Substitutions in a nanobody designed against a YqgE/AlgH family protein

The target was a YqgE/AlgH family protein from Fibrobacterota.

Target sequence: MQGSAMELPFPLEQFDEAARKELAKLKNGCVLLSKQELEDPNFKSTVVLICVHNNEGAFGLVLNRPSHMPLSEVFDVEGPKKHTRRKIYIGGPVQQNTLHVLQLSDDASEHAVPIAEGVYLGGEWESLEEVLAAPEEDLRLFLGYSGWGSGQLETEILRGAWEVHNPDVRQVVSGSDEFLVGPIDKIRSRLEASDGRHENDDDQRCV

Starting nanobody, numbered sequentially like the target: EVQLVESGGGLVQAGGSLRLSCVASGITIENAILAWYRQPPGNERDWVATIFGGGTRYADSVKGRFTVSRDNAKNTLYLQMNSLEPEDTATYYCWDLFYQIWGQGTLVTVSS

This is the structural model for those sequences.
Amino acid sequence: MQGSAMELPFPLEQFDEAARKELAKLKNGCVLLSKQELEDPNFKSTVVLICVHNNEGAFGLVLNRPSHMPLSEVFDVEGPKKHTRRKIYIGGPVQQNTLHVLQLSDDASEHAVPIAEGVYLGGEWESLEEVLAAPEEDLRLFLGYSGWGSGQLETEILRGAWEVHNPDVRQVVSGSDEFLVGPIDKIRSRLEASDGRHENDDDQRCV
Amino acid sequence: EVQLVESGGGLVQAGGSLRLSCVASGITIENAILAWYRQPPGNERDWVATIFGGGTRYADSVKGRFTVSRDNAKNTLYLQMNSLEPEDTATYYCWDLFYQIWGQGTLVTVSS
Repeated sequence: MQGSAMELPFPLEQFDEAARKELAKLKNGCVLLSKQELEDPNFKSTVVLICVHNNEGAFGLVLNRPSHMPLSEVFDVEGPKKHTRRKIYIGGPVQQNTLHVLQLSDDASEHAVPIAEGVYLGGEWESLEEVLAAPEEDLRLFLGYSGWGSGQLETEILRGAWEVHNPDVRQVVSGSDEFLVGPIDKIRSRLEASDGRHENDDDQRCV
Repeated sequence: EVQLVESGGGLVQAGGSLRLSCVASGITIENAILAWYRQPPGNERDWVATIFGGGTRYADSVKGRFTVSRDNAKNTLYLQMNSLEPEDTATYYCWDLFYQIWGQGTLVTVSS
């Protein structure tokens, strides 16, 4: 009676068609929007870029939590105020003293992980000063990251904790905070507008 | 619910010591970036100290006198304040970087 639902990591029979369709949107470069069903306090009212998703789990960066703390209050930073006041985002609760870099670039950087068109995770940097010298429109900086174990994100989506969007990621994370400012409902509207522009291009290739 | 609750403030003579506590709930303090701020009477809130997994940082005005630390088993942040001066009189606040929330504050008064 209870066996298959209790023993399977993904008891799909318990989930309606809408939940399964939402899960089908999950891929590298997708953007998660937290819903009220999400009980984890670390992620309430968050917008999360999924940088890596595979059979071992997922790695993401919260996009809509800018730090209000100047960088010099966390790191030993020298130089002009543009370096000590560099905008930093809080990517998640895991390893909060680790800095992650998203590159906004037309060219692939060697050793950077492609996330979406024009968006890469990581790169090669000799020092924090080199990172801080790059223009803010070219690099986004995050403290910490968001992690999921194997099957965990899929289960959370099936249980209604996240909306999954596939917007123009570079537009979402580019140099202005306009896309990610305000309440979740306003952010959702902007994500939906970006989804709708290109979501059916491949499916609608009739001429 | 994420909450921070400060305690340990009080009246102390100049040159004395106090230890402030900030008990966290709803988060695990071990991996958090946490800070102490203070607001002197009639003034703006000033940064005092930050603690994170790889170290600590201090405002110049408190270096060598104040020490921030944490007790992961008690989920509590501490501020040890030594060689207190009247200029240290303020309401002291605990702050969490990730949630960007404040505690309610604890008043420290340093008398001459």

All structures and binding outcomes here were predicted by computer, and none was measured.

The first trial put serine in place of the binder's Arg57 and phenylalanine in place of Tyr99. Arg57, in CDR2, had lain along target residues Ser72 to Asp76, forming a salt bridge with the latter, while Tyr99, in CDR3, had hydrogen-bonded to the target's Asn42. Predicted affinity fell sharply, and the starting design remained the incumbent. The complex could not be modelled reliably. Both substitutions removed polar groups that had engaged the target, but neither could be blamed individually.

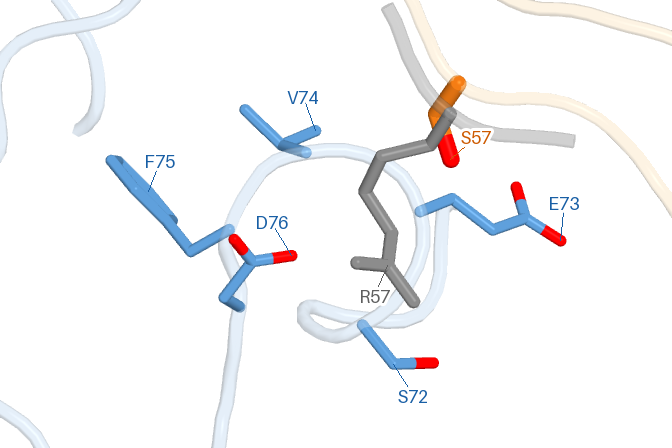
Serine (orange) in place of binder Arg57 (gray), with target residues Ser72 to Asp76 in blue. In every panel, a dashed line is a polar contact in that particular model; the text goes by what most predictions agree on, which may be fewer bonds.

The second trial placed isoleucine at Phe52 and serine at Gly53, both in CDR2. Each old residue had grazed the target's Asn97, and the phenylalanine had also brushed target Val74. Computed binding went up, and this design became the incumbent. Ile52 made only light contact, but Ser53 hydrogen-bonded to target Asn97. Giving that amide a partner, which glycine has no side chain to offer, may have helped, although the pair was not separated.

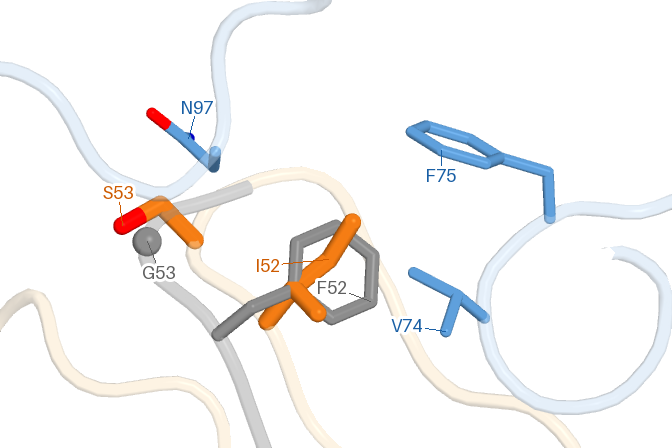
Isoleucine and serine in place of binder Phe52 and Gly53, with target Val74, Phe75 and Asn97.

Next came valine in place of Ile33 and tryptophan in place of Ala35 in CDR1, with leucine in place of Gly54 in CDR2. Contacts had been faint: Ile33 with target Gln96, Asn97 and Leu143, Ala35 with target Met69, and Gly54 with target Asn97. The combination was predicted to impair binding severely and was dropped. No dependable structure emerged, but crowding was plausible where the smallest residues had become bulky ones.

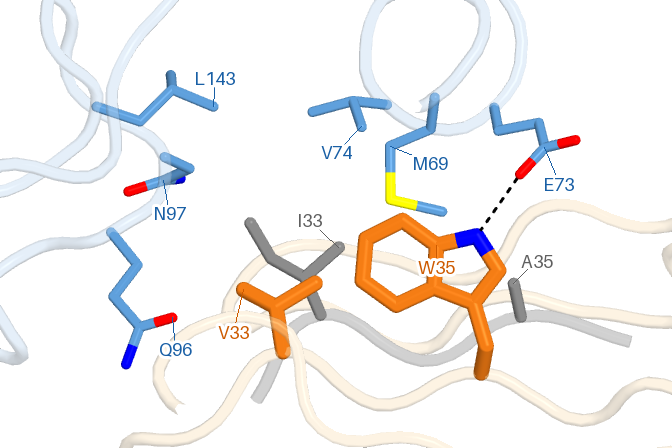
Tryptophan and valine in place of binder Ala35 and Ile33, with target Met69, Glu73, Val74, Gln96, Asn97 and Leu143.

The fourth trial combined lysine in place of Thr50, in CDR2, with tyrosine in place of Phe98, in CDR3. The threonine had touched target Met69 and hydrogen-bonded to the backbone of target Glu73. The phenylalanine had rested against the target's Asn42, Ile90, Gly92, Pro93 and Gln96. A steep fall in predicted affinity left the incumbent standing. The placement of the binder was uncertain. A long, charged lysine may have fitted poorly where threonine had sat, though this trial could not distinguish the two substitutions.

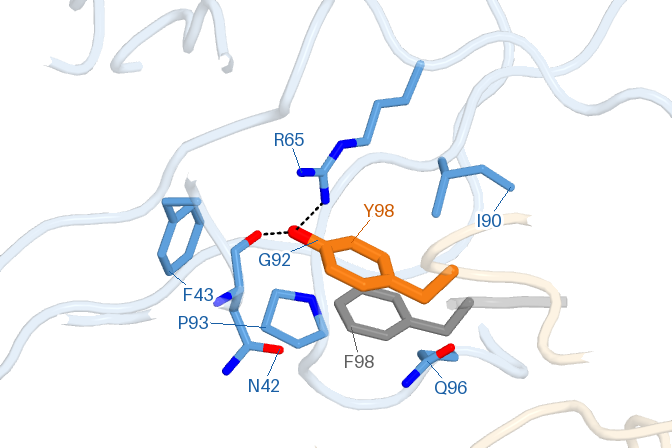
Tyrosine in place of binder Phe98, with target Asn42, Phe43, Arg65, Ile90, Gly92, Pro93 and Gln96.

Histidine in place of Gln100 was then tried alone. This CDR3 glutamine had hydrogen-bonded to the backbone of target Pro66 and leaned on target Ile90. Computed binding went down, so the glutamine stayed. Histidine touched target Ser67 and His68 instead, without a hydrogen bond, and the binder's framework Tyr37 lost its bond to target Glu73. A flexible amide probably reached the target backbone more easily than a rigid ring.

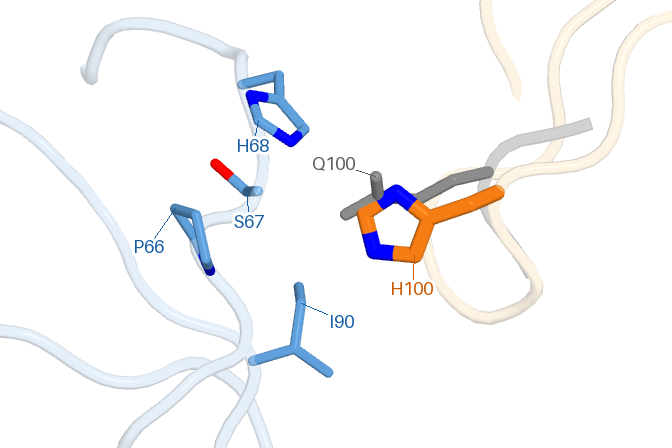
Histidine in place of binder Gln100, with target Pro66, Ser67, His68 and Ile90.

The sixth trial introduced asparagine in place of Ala32, a CDR1 residue skimming target Gln96, and histidine in place of Arg57, which still spanned target Ser72 to Asp76. The pair was predicted to impair binding and was not kept. Asn32 hydrogen-bonded to target Gln96, and His57 to target Asp76 and the Val74 backbone. However, the salt bridge disappeared, binder Phe98 left target Gln96, and binder Gln100 lost its backbone partner. New hydrogen bonds were evidently no guarantee of a better prediction, and the costly change was not identified.

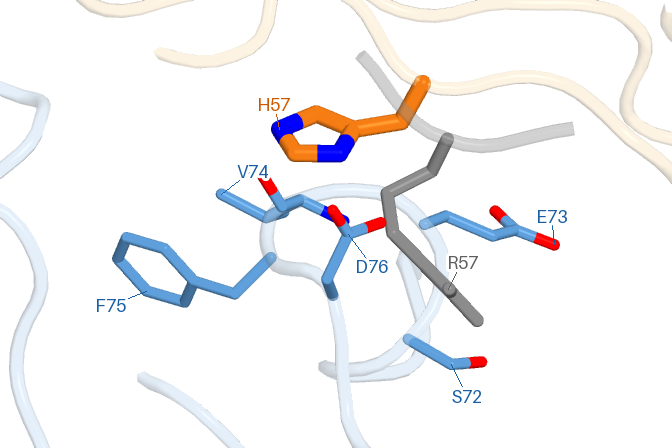
Histidine in place of binder Arg57, with target Ser72 to Asp76.

In the seventh trial, tyrosine in place of Phe98 was the only substitution, at the ring lying against target Asn42, Ile90, Gly92, Pro93 and Gln96. Predicted affinity rose greatly, making this the incumbent. Tyrosine retained those contacts and added hydrogen bonds to target Asn42 and Arg65, while its backbone also bonded to Arg65. The neighbouring binder Leu97 reached target Leu143. The hydroxyl apparently satisfied the polar rim of an otherwise largely nonpolar patch. This also pointed to Lys50 as the likely problem in the fourth trial.

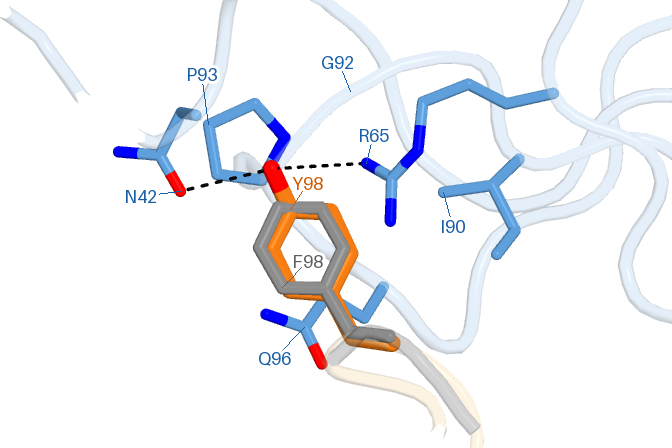
Tyrosine in place of binder Phe98, with target Asn42, Arg65, Ile90, Gly92, Pro93 and Gln96.

Leucine then went in place of Ile52, which by now nestled against target Phe75 and Asn97. Computed binding stayed about level, and isoleucine was retained. Leucine sat more loosely, while small gains and losses appeared elsewhere. The position seemed tolerant of where an aliphatic side chain branched.

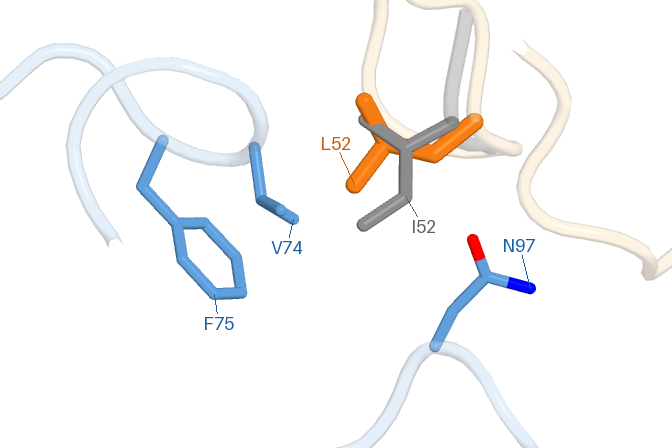
Leucine in place of binder Ile52, with target Val74, Phe75 and Asn97.

The ninth trial paired serine in place of Asn31 with isoleucine in place of Tyr99. The backbone of Asn31, in CDR1, had hydrogen-bonded to target Asn97, whereas Tyr99 now only brushed target Asn42. Predicted affinity fell, and both substitutions were discarded. Ile99 remained peripheral, and Ser31 lacked the backbone bond. A side chain can influence its loop's shape, so CDR1 may have shifted, though an effect of Ile99 was not excluded.

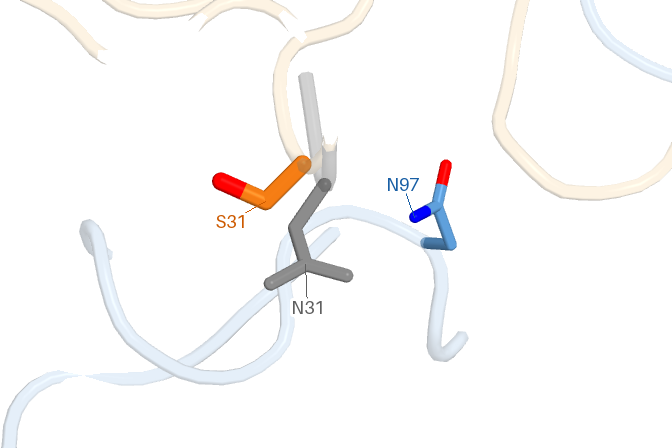
Serine in place of binder Asn31, with target Asn97.

The tenth trial put threonine in place of Ala32, lightly touching target Gln96 and Asn97, and tyrosine in place of Thr50, still against target Met69 and the Glu73 backbone. Down went computed binding, by a wide margin, and the incumbent held. There was no trustworthy complex to inspect, and either enlargement could have interfered.

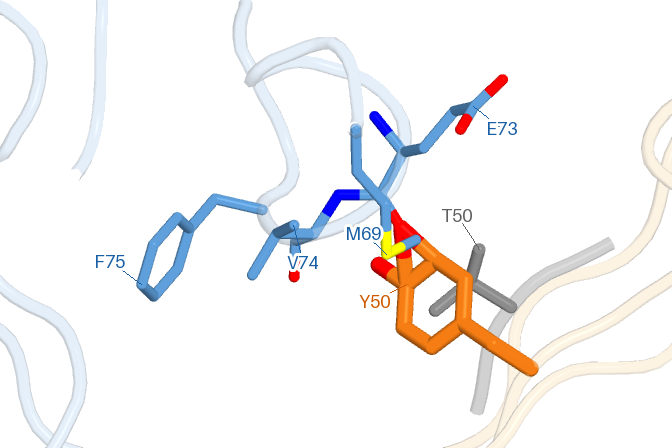
Tyrosine in place of binder Thr50, with target Met69, Glu73, Val74 and Phe75.

Tyrosine in place of Thr50 was next tested by itself, replacing the same contacts with target Met69 and Glu73. It was predicted to impair binding badly and was rejected. Again the binder had no reliable placement, so this substitution sufficed to explain the preceding result. Taken with the lysine, it suggested a tight space where a short side chain could offer its hydroxyl to the target backbone.

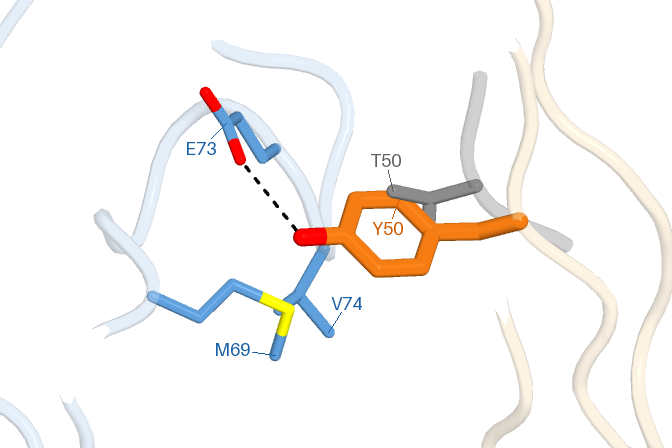
Tyrosine in place of binder Thr50, with target Met69, Glu73 and Val74.

The twelfth trial brought histidine in place of Asn31, valine in place of Ile52 and threonine in place of Leu97. Asn31 had bonded through its backbone to target Asn97, Ile52 had met target Phe75 and Asn97, and Leu97, in CDR3, had contacted target Ser67, Met69, Ile90 and Leu143. Predicted affinity fell a long way, and nothing was carried forward. Thr97 kept only target Met69 and Ile90, Val52 withdrew, and both His31 and binder Ser53 lacked hydrogen bonds to target Asn97. Shorter side chains probably underfilled the hydrophobic surfaces, but the loss could not be apportioned.

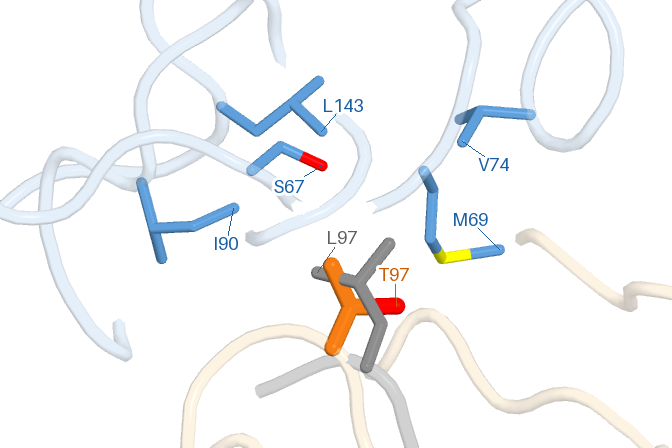
Threonine in place of binder Leu97, with target Ser67, Met69, Val74, Ile90 and Leu143.

The thirteenth trial used aspartate in place of Asn31, valine in place of Ile33 and serine in place of Arg57. Asn31 had its backbone bond to target Asn97, Ile33 lay against target Asn97 and Leu143, and Arg57 covered target Ser72 to Asp76. Together they were predicted to improve binding, giving a new incumbent. Asp31 preserved the backbone bond and Val33 still touched target Asn97. Ser57 hydrogen-bonded to the target's Glu73 backbone and touched Asp76, while binder Thr50 gained contact with target Val74. The contacts did not clearly explain the gain, but the salt bridge proved dispensable here. Ser57 and Val33 had both appeared in earlier setbacks, so their companions or the surrounding sequence probably mattered.

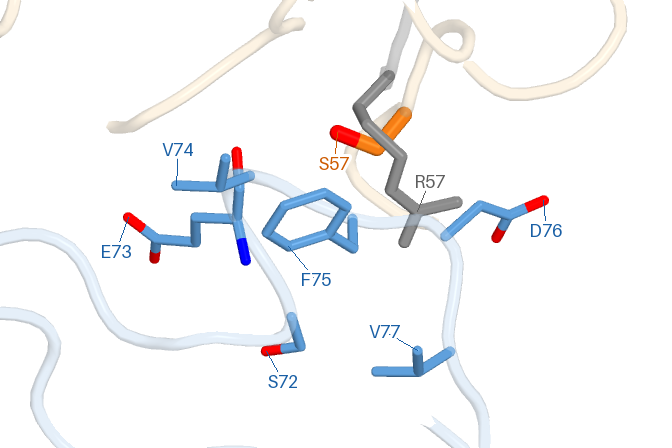
Serine in place of binder Arg57, with target Ser72 to Val77.

Isoleucine in place of Leu97 was then joined by methionine in place of Tyr98. The leucine had reached target Ser67, Met69, Ile90 and Leu143, and the tyrosine had covered the patch around target Pro93 while bonding to Asn42 and Arg65. Computed binding went down, and the incumbent was kept. Ile97 missed target Leu143, and Met98 stayed on the patch without the hydrogen bonds. Either loss could have contributed.

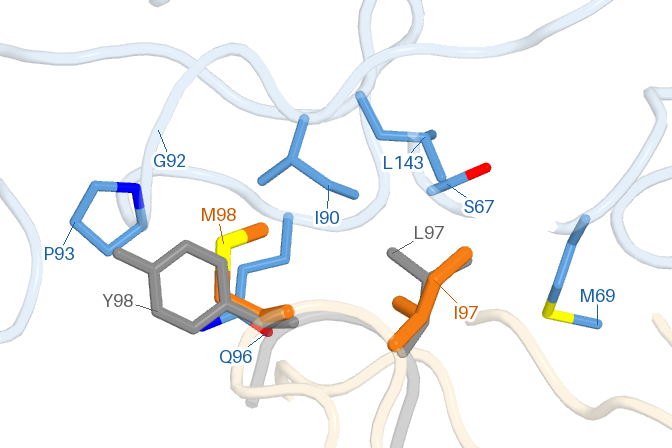
Methionine and isoleucine in place of binder Tyr98 and Leu97, with target Ser67, Met69, Ile90, Gly92, Pro93, Gln96 and Leu143.

The fifteenth trial put glycine in place of Tyr98, with its extensive ring contacts and bonds to target Asn42 and Arg65. Predicted affinity fell drastically, so tyrosine remained. No credible complex was obtained. Losing the whole side chain presumably emptied the patch and may also have loosened CDR3.

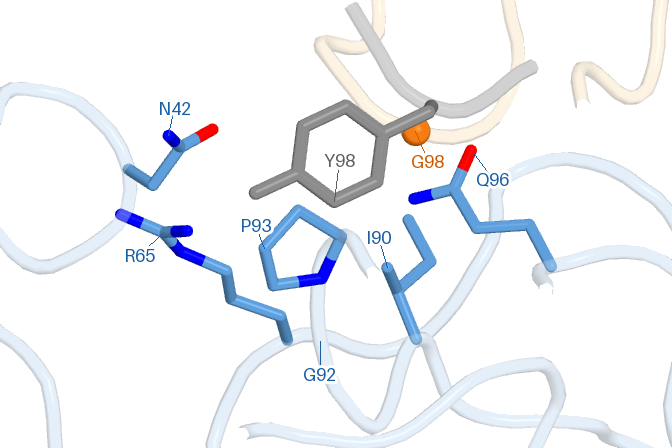
Glycine in place of binder Tyr98, with target Asn42, Arg65, Ile90, Gly92, Pro93 and Gln96.

The best design came from the thirteenth trial and carried Asp31, Val33, Ile52, Ser53, Ser57 and Tyr98. Its interface was modelled confidently, and its predicted binding far exceeded the starting design's.

Final sequence: EVQLVESGGGLVQAGGSLRLSCVASGITIEDAVLAWYRQPPGNERDWVATIISGGTSYADSVKGRFTVSRDNAKNTLYLQMNSLEPEDTATYYCWDLYYQIWGQGTLVTVSS

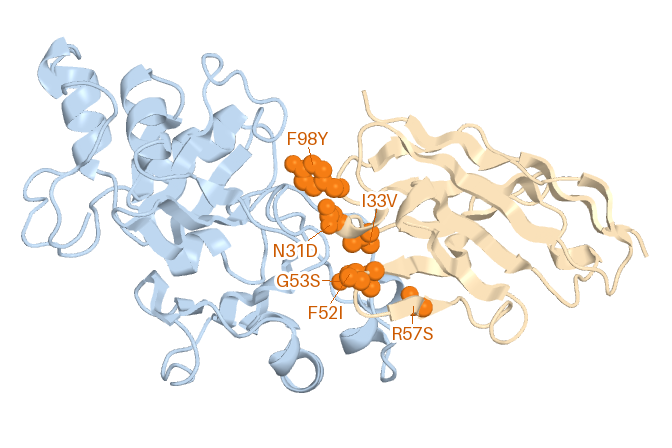
The final complex, with the target pale blue, the binder pale orange and the changed side chains as orange spheres.

The predictions favored, above all, tyrosine at binder position 98, with a ring to cover target Ile90, Gly92 and Pro93 and hydrogen bonds to Asn42 and Arg65. Beside it they favored leucine at 97 for target Met69, Ile90 and Leu143, and glutamine at 100 for the backbone around target Ser67. Along target Glu73 to Asp76, the best design used small hydroxyl residues at 50 and 57, framework Trp47 and an aliphatic residue at 52. Target Asn97 was met by Ser53, Val33 and the backbone of residue 31, though these were never tested singly. The clearest things to avoid were bulk at binder position 50, histidine at 100 and loss of the side chain at 98, with more tentative evidence against shortening 97 or greatly enlarging 35 and 54.